# Nanobody mutations at a phosphoesterase surface

The nanobody covers a patch of helices, strands and loops on a phosphoesterase from Eubacteriales Family XIII. Incertae Sedis, where aromatic and aliphatic side chains lie among charged ones.

Target sequence: MQILVLADTHGKLDEARRVILEHPDASYIIHLGNTFEDAFDLERQTSRAIIPVMGNNDGFGQIYGVPKDRVLTTSAGKIFLTHGHRYGVKSGWENLAYEARQKGCVAAFFGHTHQAVLGECDGITIFNPGSISYPRDGSNGSYGIVEIEDNKMNCYTVELGFE

Starting nanobody (VHH): QVQLVESGGGMVQPGGSLRLSCAASGFTFRVPFESWVRRAPGKGPEWVSVIDSLLGLKSYADSVEGRFTISRDNAKNTLYLQMNSLKPEDTALYYCARLVNGPPGILLYWGQGTQVTVSS

Predicted complex (target, then binder):
Amino acid sequence: MQILVLADTHGKLDEARRVILEHPDASYIIHLGNTFEDAFDLERQTSRAIIPVMGNNDGFGQIYGVPKDRVLTTSAGKIFLTHGHRYGVKSGWENLAYEARQKGCVAAFFGHTHQAVLGECDGITIFNPGSISYPRDGSNGSYGIVEIEDNKMNCYTVELGFE
Amino acid sequence: QVQLVESGGGMVQPGGSLRLSCAASGFTFRVPFESWVRRAPGKGPEWVSVIDSLLGLKSYADSVEGRFTISRDNAKNTLYLQMNSLKPEDTALYYCARLVNGPPGILLYWGQGTQVTVSS
Repeated sequence: MQILVLADTHGKLDEARRVILEHPDASYIIHLGNTFEDAFDLERQTSRAIIPVMGNNDGFGQIYGVPKDRVLTTSAGKIFLTHGHRYGVKSGWENLAYEARQKGCVAAFFGHTHQAVLGECDGITIFNPGSISYPRDGSNGSYGIVEIEDNKMNCYTVELGFE
Repeated sequence: QVQLVESGGGMVQPGGSLRLSCAASGFTFRVPFESWVRRAPGKGPEWVSVIDSLLGLKSYADSVEGRFTISRDNAKNTLYLQMNSLKPEDTALYYCARLVNGPPGILLYWGQGTQVTVSS
């Protein structure tokens, strides 16, 4: 099983669209926010279902039925999906990890910082794919790949121009 | 031409159960999300539950989690909300809603609502 993870497109969709089309075998495509409208635009442009969450720029997206956070169940465990802004992810991962653990998750995927991260906090895998459109980590932009085989999860970042 | 019609509301005692239905017709574009929203007397809209129509993922407001179950019958094009262990604070007008992703973009549709009253 392969999962494609995107975040922080902020209305610039060319690279995200290309990456989605280049991964036809991904079982899930996740957009970690900013913005949920971008996820719907990408869905229309690619005809691929995309799992959105609301980012901090999304206003009242919940009345549209877009959840602020989501839990995805996999054979490797539950994944907490959030934009991260409500959990202070610019200042640390403790609140994010706590919330993920309270929901029975083994991993938390987040965006918001525009910086790719793979780490661990309080037994929770912490994964940020970075921003594909507006990186803040010195990269050319990035996205996430998650591979799940034999109840094991492998998360990694792919930088544009190094695929 | 699109239509959402809620039904199944009524008066029930605390601890009781109701099942709400929402029949849909006339929709021709993708509907990524179907949801229940409620409006209590004198309050604004409160999101209750959502189902991802393609992936079947379900989410609930904290206030109803464990007591309410959202479900869908694709053959009848009907959305359901099973409400158990009802409390007086669940009293509200309940609407179903559909988020449609088509030209010219995202559109939100909802019906007229069905009244749920929980009192002794």

The structures here are modeled, so read every effect on binding as a prediction, not a measurement. Residues are numbered sequentially along each chain, without an antibody scheme.

At the start, the binder's CDR3 lies against target helix residues, including Phe40, Arg44 and Tyr64. CDR1 also meets the target's Phe40 and reaches Glu43, while CDR2 covers its Tyr28, Ile51 and Arg70. Each variant is made from the best design so far and compared with it.

## L54Y

What happens when Leu54 in the binder's CDR2 becomes tyrosine?

L54Y is predicted to stabilize the complex and is carried forward. Leucine touches only the target's Ala49. Tyrosine extends across Ala49, Ile50, Ile51, Pro52 and Glu43 and hydrogen-bonds to Glu43, although binder Phe33 leaves target Arg70. A broad ring with a polar tip seems to suit this partly charged patch.

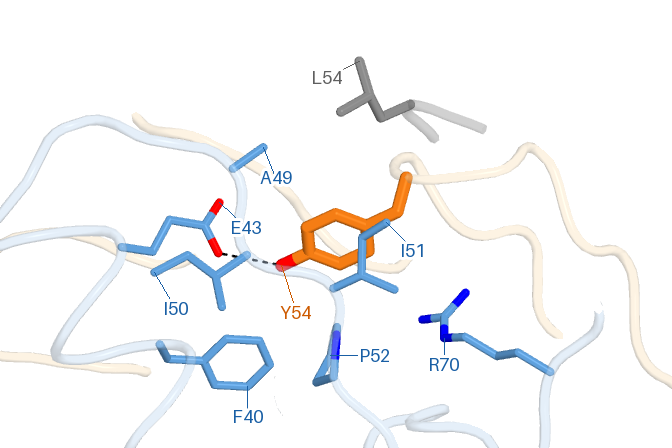
L54Y, with the old binder laid onto the new pose, shows leucine in gray, tyrosine in orange and target residues including Glu43, Ala49 and Ile51 in blue. Dashes in these pictures mark polar contacts in a single prediction; only those that persist from model to model count as bonds in the text.

## F33Y

How does adding a hydroxyl to Phe33 in CDR1 affect the design?

The F33Y variant is predicted to bind more weakly. The ring keeps the target's Phe40 and Pro52 and gains a hydrogen bond to Arg70, but leaves the loop of Gly65, Val66 and Pro67. Binder Asn101 also gains a hydrogen bond to target Glu43. This largely nonpolar site may accommodate a hydroxyl poorly, and Phe33 stays.

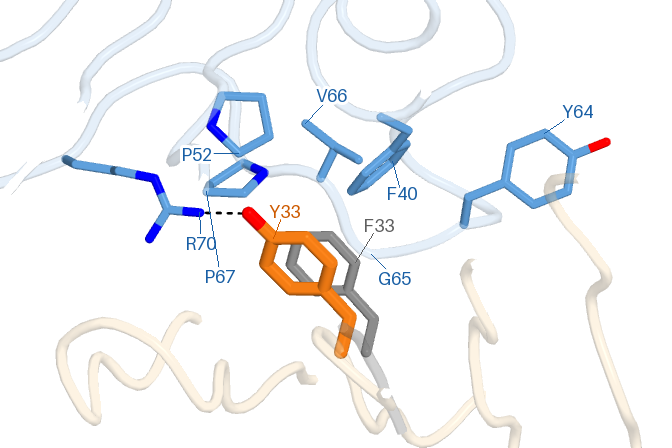
F33Y is shown with target Phe40, Pro52, Gly65 and Arg70.

## P32E

What follows from replacing Pro32 in CDR1 with glutamate?

P32E is predicted to be harmful. Both residues rest against the target's Phe40, but glutamate brings a negative charge close to its Glu43, which probably repels it. Binder Tyr54 and Leu55 also lose some packing, and the mutation is dropped.

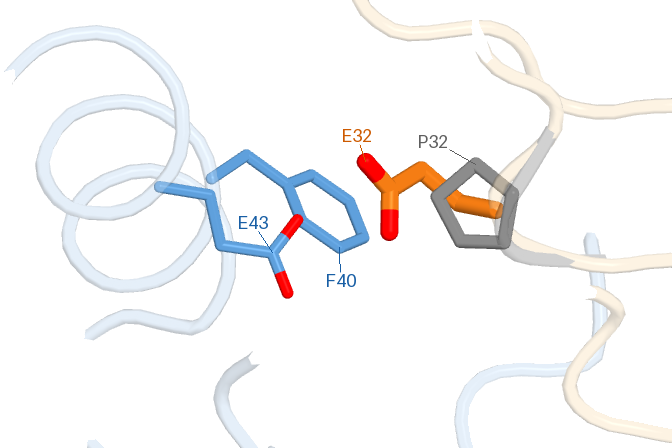
P32E appears beside target Phe40 and Glu43.

## L57D

How does aspartate fare in place of Leu57 in CDR2?

L57D is predicted to be advantageous. Leucine only grazes the target's Arg70, whereas aspartate forms a salt bridge with it. Charge pairing is the likely benefit, though contacts also shift in CDR1 and CDR3. The best design so far now carries L54Y and L57D.

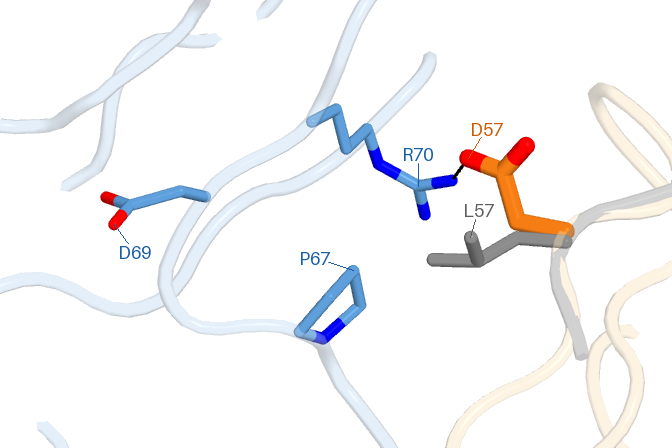
L57D is drawn with target Pro67, Asp69 and Arg70.

## Y54K

What if the binder's Tyr54 becomes lysine?

Y54K is predicted to destabilize the complex. Lysine could in principle pair with the target's Glu43, but in the model it merely brushes Ala49. Losing the ring's packing and the hydrogen bond to Glu43 plausibly accounts for the result, and tyrosine is retained.

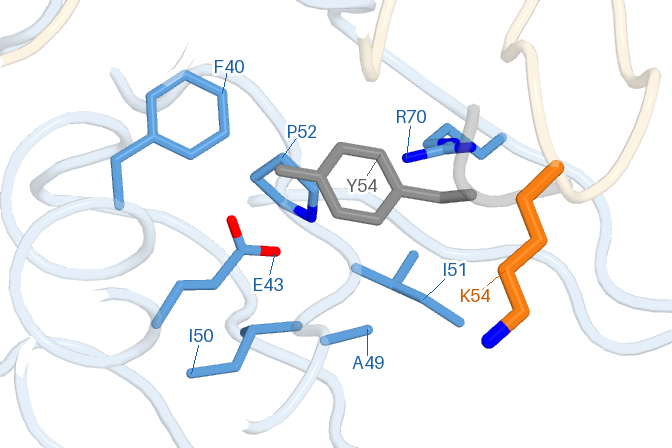
Y54K is pictured with target Glu43, Ala49, Ile50 and Ile51.

## L55F

What does an aromatic ring do in place of Leu55 in CDR2?

With L55F, the nanobody is predicted to bind more weakly. Phenylalanine keeps leucine's contacts with the target's strand residues Tyr28, Ile51 and Leu72, and adds Arg70. Elsewhere, binder Arg30 leaves target Ala49, and binder Asn101 loses its hydrogen bond to target Glu43. The bulkier ring may disturb the wider fit, so leucine stays.

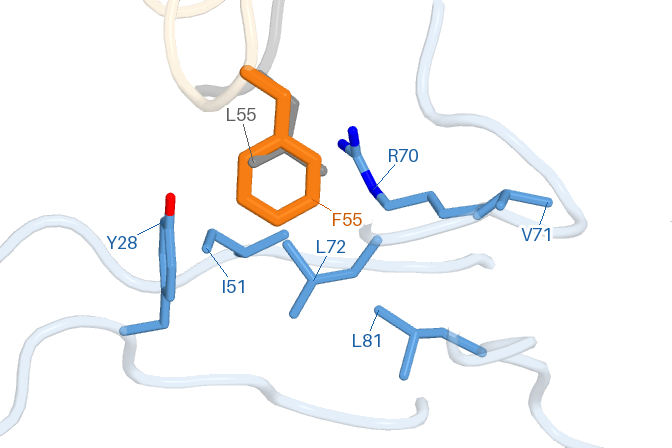
L55F is shown among target Tyr28, Ile51, Arg70 and Leu72.

## N101E

How does the design respond when Asn101 in CDR3 becomes glutamate?

N101E is predicted to be severely damaging and is set aside. Asparagine hydrogen-bonds to the target's Phe40 backbone and to Glu43 and Arg44. Glutamate lies against Phe40 and Glu43 but makes none of those bonds. Its side chain lacks the amide's hydrogen-bond donor, and repulsion from Glu43 probably adds to the cost.

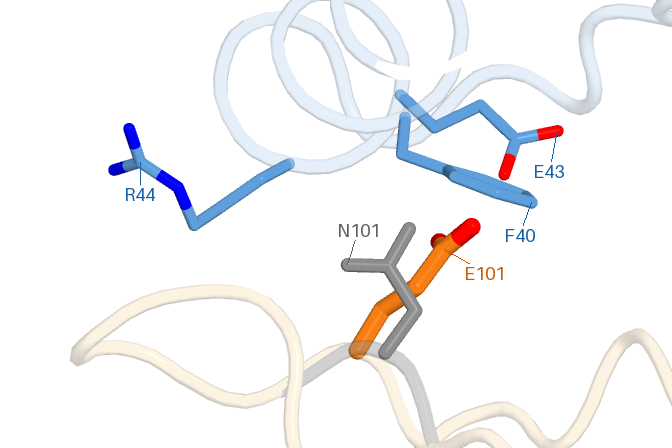
N101E appears with target Phe40, Glu43 and Arg44.

## Y54N

What comes of a small polar asparagine at binder position 54?

Y54N is predicted to be harmful. Where tyrosine reaches the target's Glu43 and the stretch from Ala49 to Pro52, asparagine finds no lasting contact. It can form hydrogen bonds but seems too short to make them here, so Tyr54 remains.

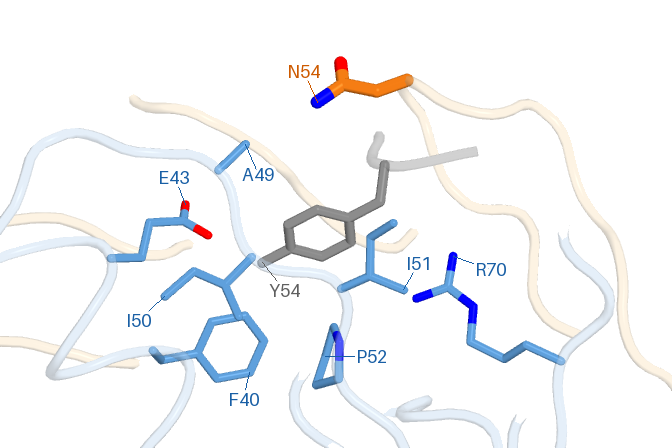
Y54N is drawn with target Glu43, Ala49 and Pro52.

## N101V

How does nonpolar valine compare with the binder's Asn101?

N101V is predicted to destabilize the complex greatly and is not kept. Valine still sits against the target's Phe40 and Arg44, but asparagine's hydrogen bonds disappear. Since valine is uncharged, this suggests that losing those bonds is costly even without repulsion.

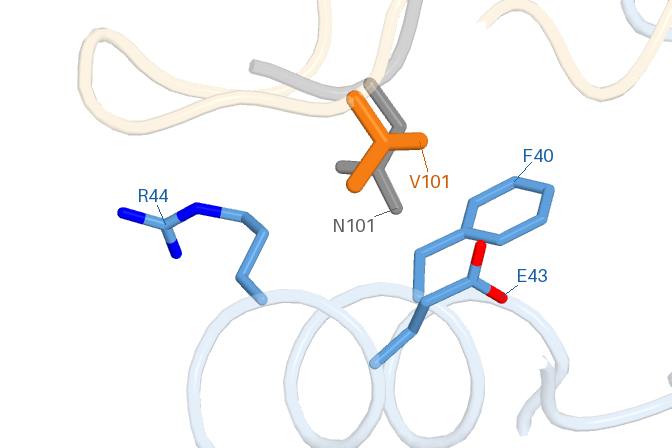
N101V is shown beside target Phe40, Glu43 and Arg44.

## F33K

What is the effect of lysine in place of the binder's Phe33?

F33K is predicted to be damaging. Phenylalanine touches the target's Phe40, Gly65, Val66 and Pro67, of which lysine keeps only Gly65. The salt bridge from binder Asp57 to target Arg70 also breaks. A flexible, charged chain appears to be a poor substitute for the nonpolar ring, which stays.

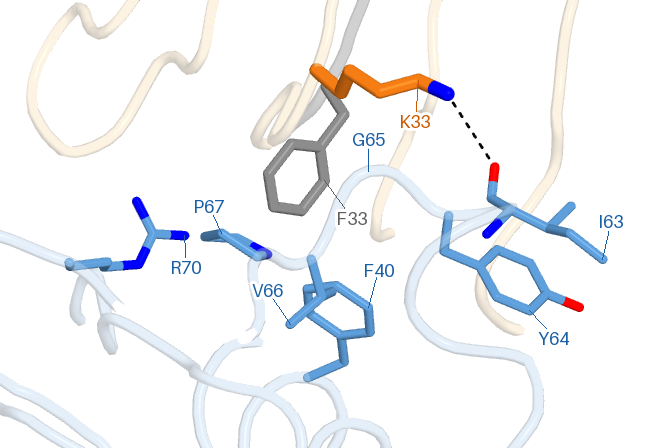
F33K is pictured with target Phe40, Gly65, Val66 and Pro67.

## D57K

What happens when lysine reverses the charge of the binder's Asp57?

The D57K variant is predicted to bind more weakly, so aspartate is retained. The salt bridge with the target's Arg70 vanishes, and lysine settles on no other partner. New framework contacts with target Ile63 apparently fail to compensate. Aspartate's advantage over both leucine and lysine points to a preference for negative charge.

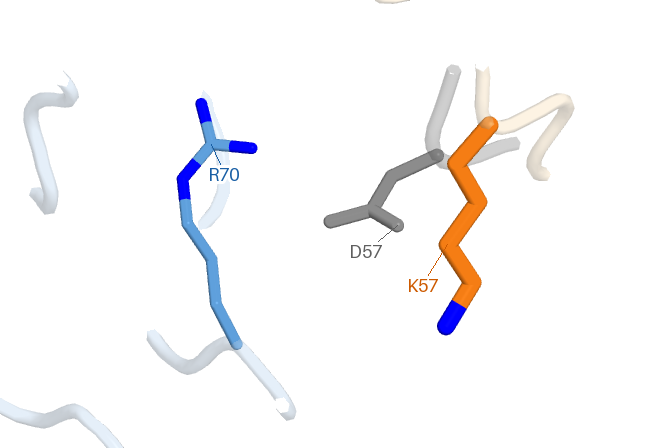
D57K appears with target Arg70.

## N101Y

How does tyrosine, large but able to hydrogen-bond, fare at binder position 101?

N101Y is predicted to be very harmful. The ring lies against the target's Phe40, Glu43 and Arg44 without reproducing asparagine's hydrogen bonds. Glutamate, valine and tyrosine all share that loss, which suggests that the amide's precise geometry matters. Asn101 stays.

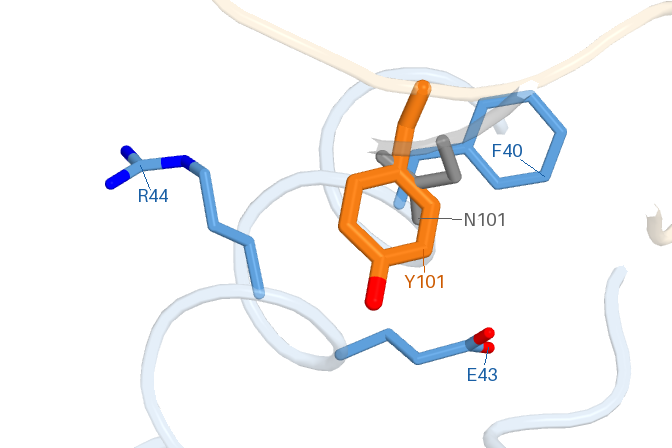
N101Y is drawn beside target Phe40, Glu43 and Arg44.

## Y54F

What results from removing the hydroxyl of the binder's Tyr54?

Y54F is predicted to destabilize the complex strongly and is dropped. Phenylalanine keeps the target's Ile50, Ile51 and Pro52, but loses Ala49 and all contact with Glu43, including the hydrogen bond. The hydroxyl may help seat the ring. The contacts do not explain why this costs more than lysine or asparagine, which touch less of the target.

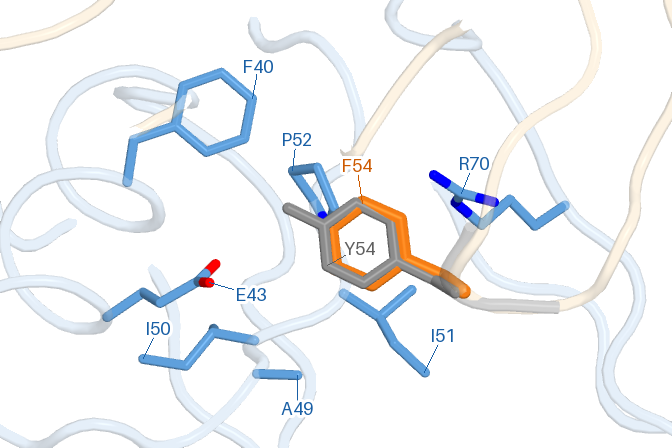
Y54F is shown with target Glu43, Ala49, Ile50, Ile51 and Pro52.

## D52Q

What if Asp52 in CDR2 becomes glutamine?

With D52Q, the nanobody is predicted to bind far more weakly, and Asp52 is kept. Aspartate forms a salt bridge with the target's Arg70, which neutral glutamine cannot do. That loss is a plausible cause, but the variant cannot be placed reliably on the target, so its contacts are unknown.

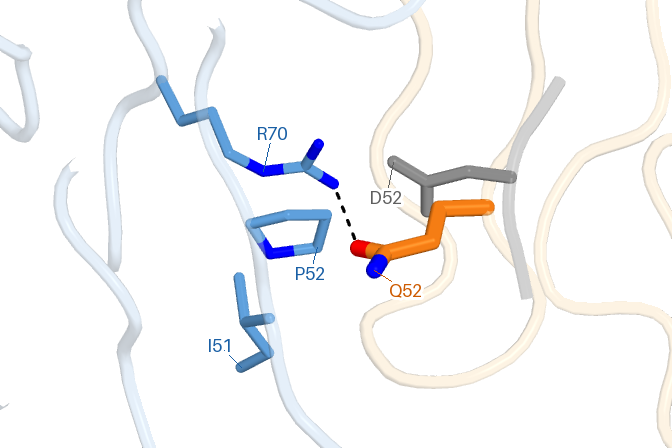
D52Q is pictured with target Ile51, Pro52 and Arg70.

## I106V

How does shortening Ile106 in CDR3 to valine affect the complex?

I106V is predicted to be harmless, with no clear gain. Valine keeps the contact with the target's Phe40 and loses that with Tyr64, which seems to contribute little from this position. The best design so far retains isoleucine.

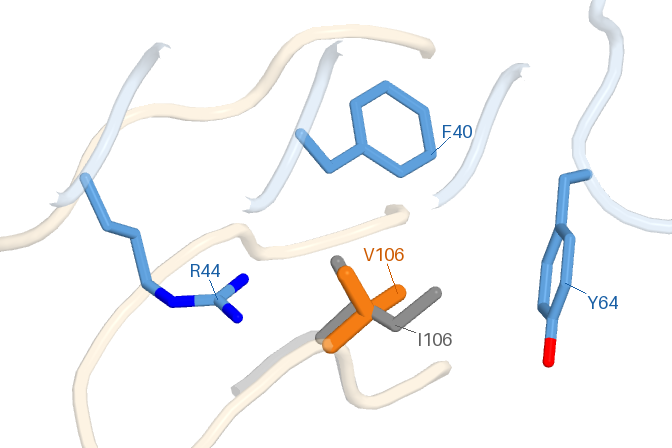
I106V appears among target Phe40, Arg44 and Tyr64.

## G102P

What follows when flexible Gly102 in CDR3 becomes rigid proline?

G102P is predicted to be tolerated, leaving binding about the same. Either residue only skims the target's Arg44. Binder Pro103 gains contact with that arginine, while binder Arg30, Pro32 and Asn101 give up some interactions. These shifts may offset each other, and glycine stays.

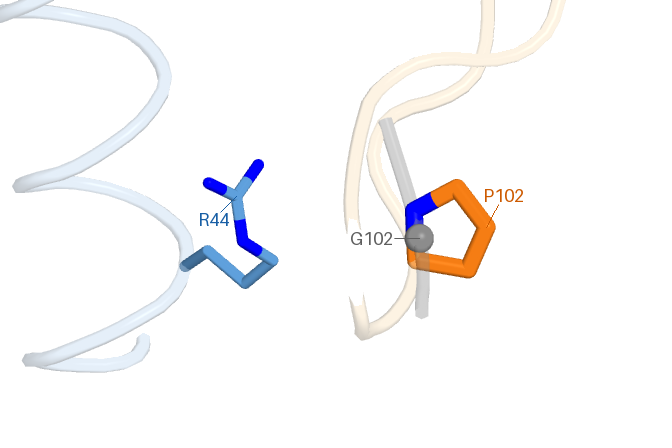
G102P is drawn next to target Arg70.

## F33Y alongside Asp57

How does tyrosine at binder position 33 fare now that L57D is present?

F33Y is again predicted to be harmful, and Phe33 remains. The ring keeps the target's Phe40, Gly65 and Val66 but loses Pro67, with no hydrogen bond in return. Every replacement tried here loses target Pro67, hinting that the plain ring fits this loop best.

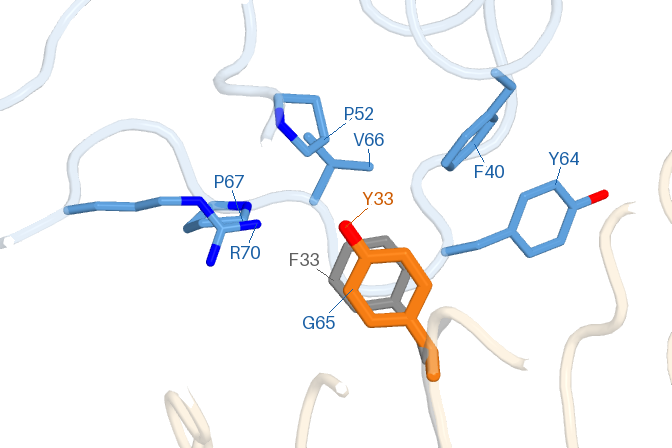
F33Y is shown with target Phe40, Gly65, Val66 and Pro67.

## P32R

What does arginine do in place of the binder's Pro32?

P32R is predicted to be helpful and is carried forward. Arginine keeps the contact with the target's Phe40, forms a salt bridge with Glu43 and hydrogen-bonds to the Ile50 backbone. Binder Arg30 and Tyr54 both let go of target Glu43, so the glutamate in effect changes partners. Together with P32E, this suggests that the site favors positive charge.

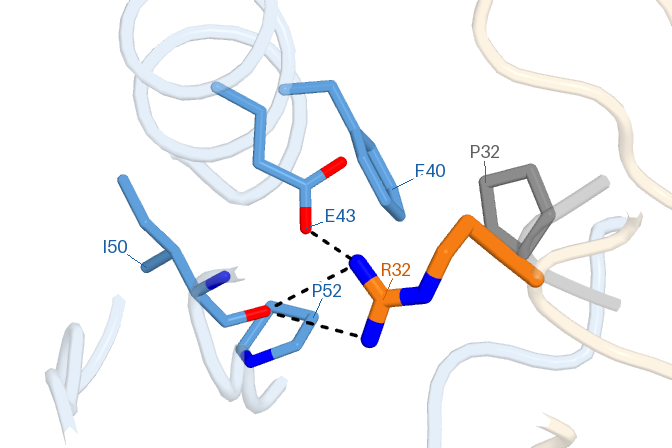
P32R appears with target Phe40, Glu43, Ile50 and Pro52.

## The design with P32R, L54Y and L57D

The best design overall combines these three mutations. It is predicted to bind far more tightly than the start, and its interface is modeled with confidence.

Final sequence: QVQLVESGGGMVQPGGSLRLSCAASGFTFRVRFESWVRRAPGKGPEWVSVIDSYLGDKSYADSVEGRFTISRDNAKNTLYLQMNSLKPEDTALYYCARLVNGPPGILLYWGQGTQVTVSS

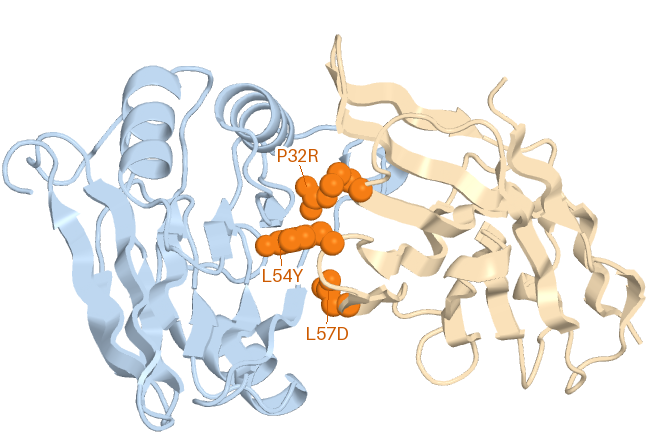
The whole complex shows the target in pale blue and the binder in pale orange, with the side chains from P32R, L54Y and L57D as orange spheres.

## What this target wants from a binder

The predictions favor complementary charges: arginine at binder position 32 facing target Glu43, and aspartates at binder positions 52 and 57 facing target Arg70. They strongly favor asparagine at binder position 101, where it hydrogen-bonds to the target helix bearing Phe40, Glu43 and Arg44.

For packing, they favor binder Phe33 against target Phe40 and the Gly65 to Pro67 loop, and binder Leu55 on the target's strands. Tyrosine is the preferred residue tried at binder position 54. In the final model it rests on target Tyr28, Ala49 and Ile51 without bonding to Glu43, so that bond may not be its whole value. Binder Leu99 and Leu108 add nonpolar contacts but are untested, while positions 102 and 106 tolerate proline and valine, respectively.

The predictions disfavor acidic side chains near target Glu43, loss of the acids facing target Arg70, a hydroxyl or positive charge at binder position 33, and a bulkier ring at binder position 55. They also warn against trading the hydrogen bonds of binder Asn101 for packing alone.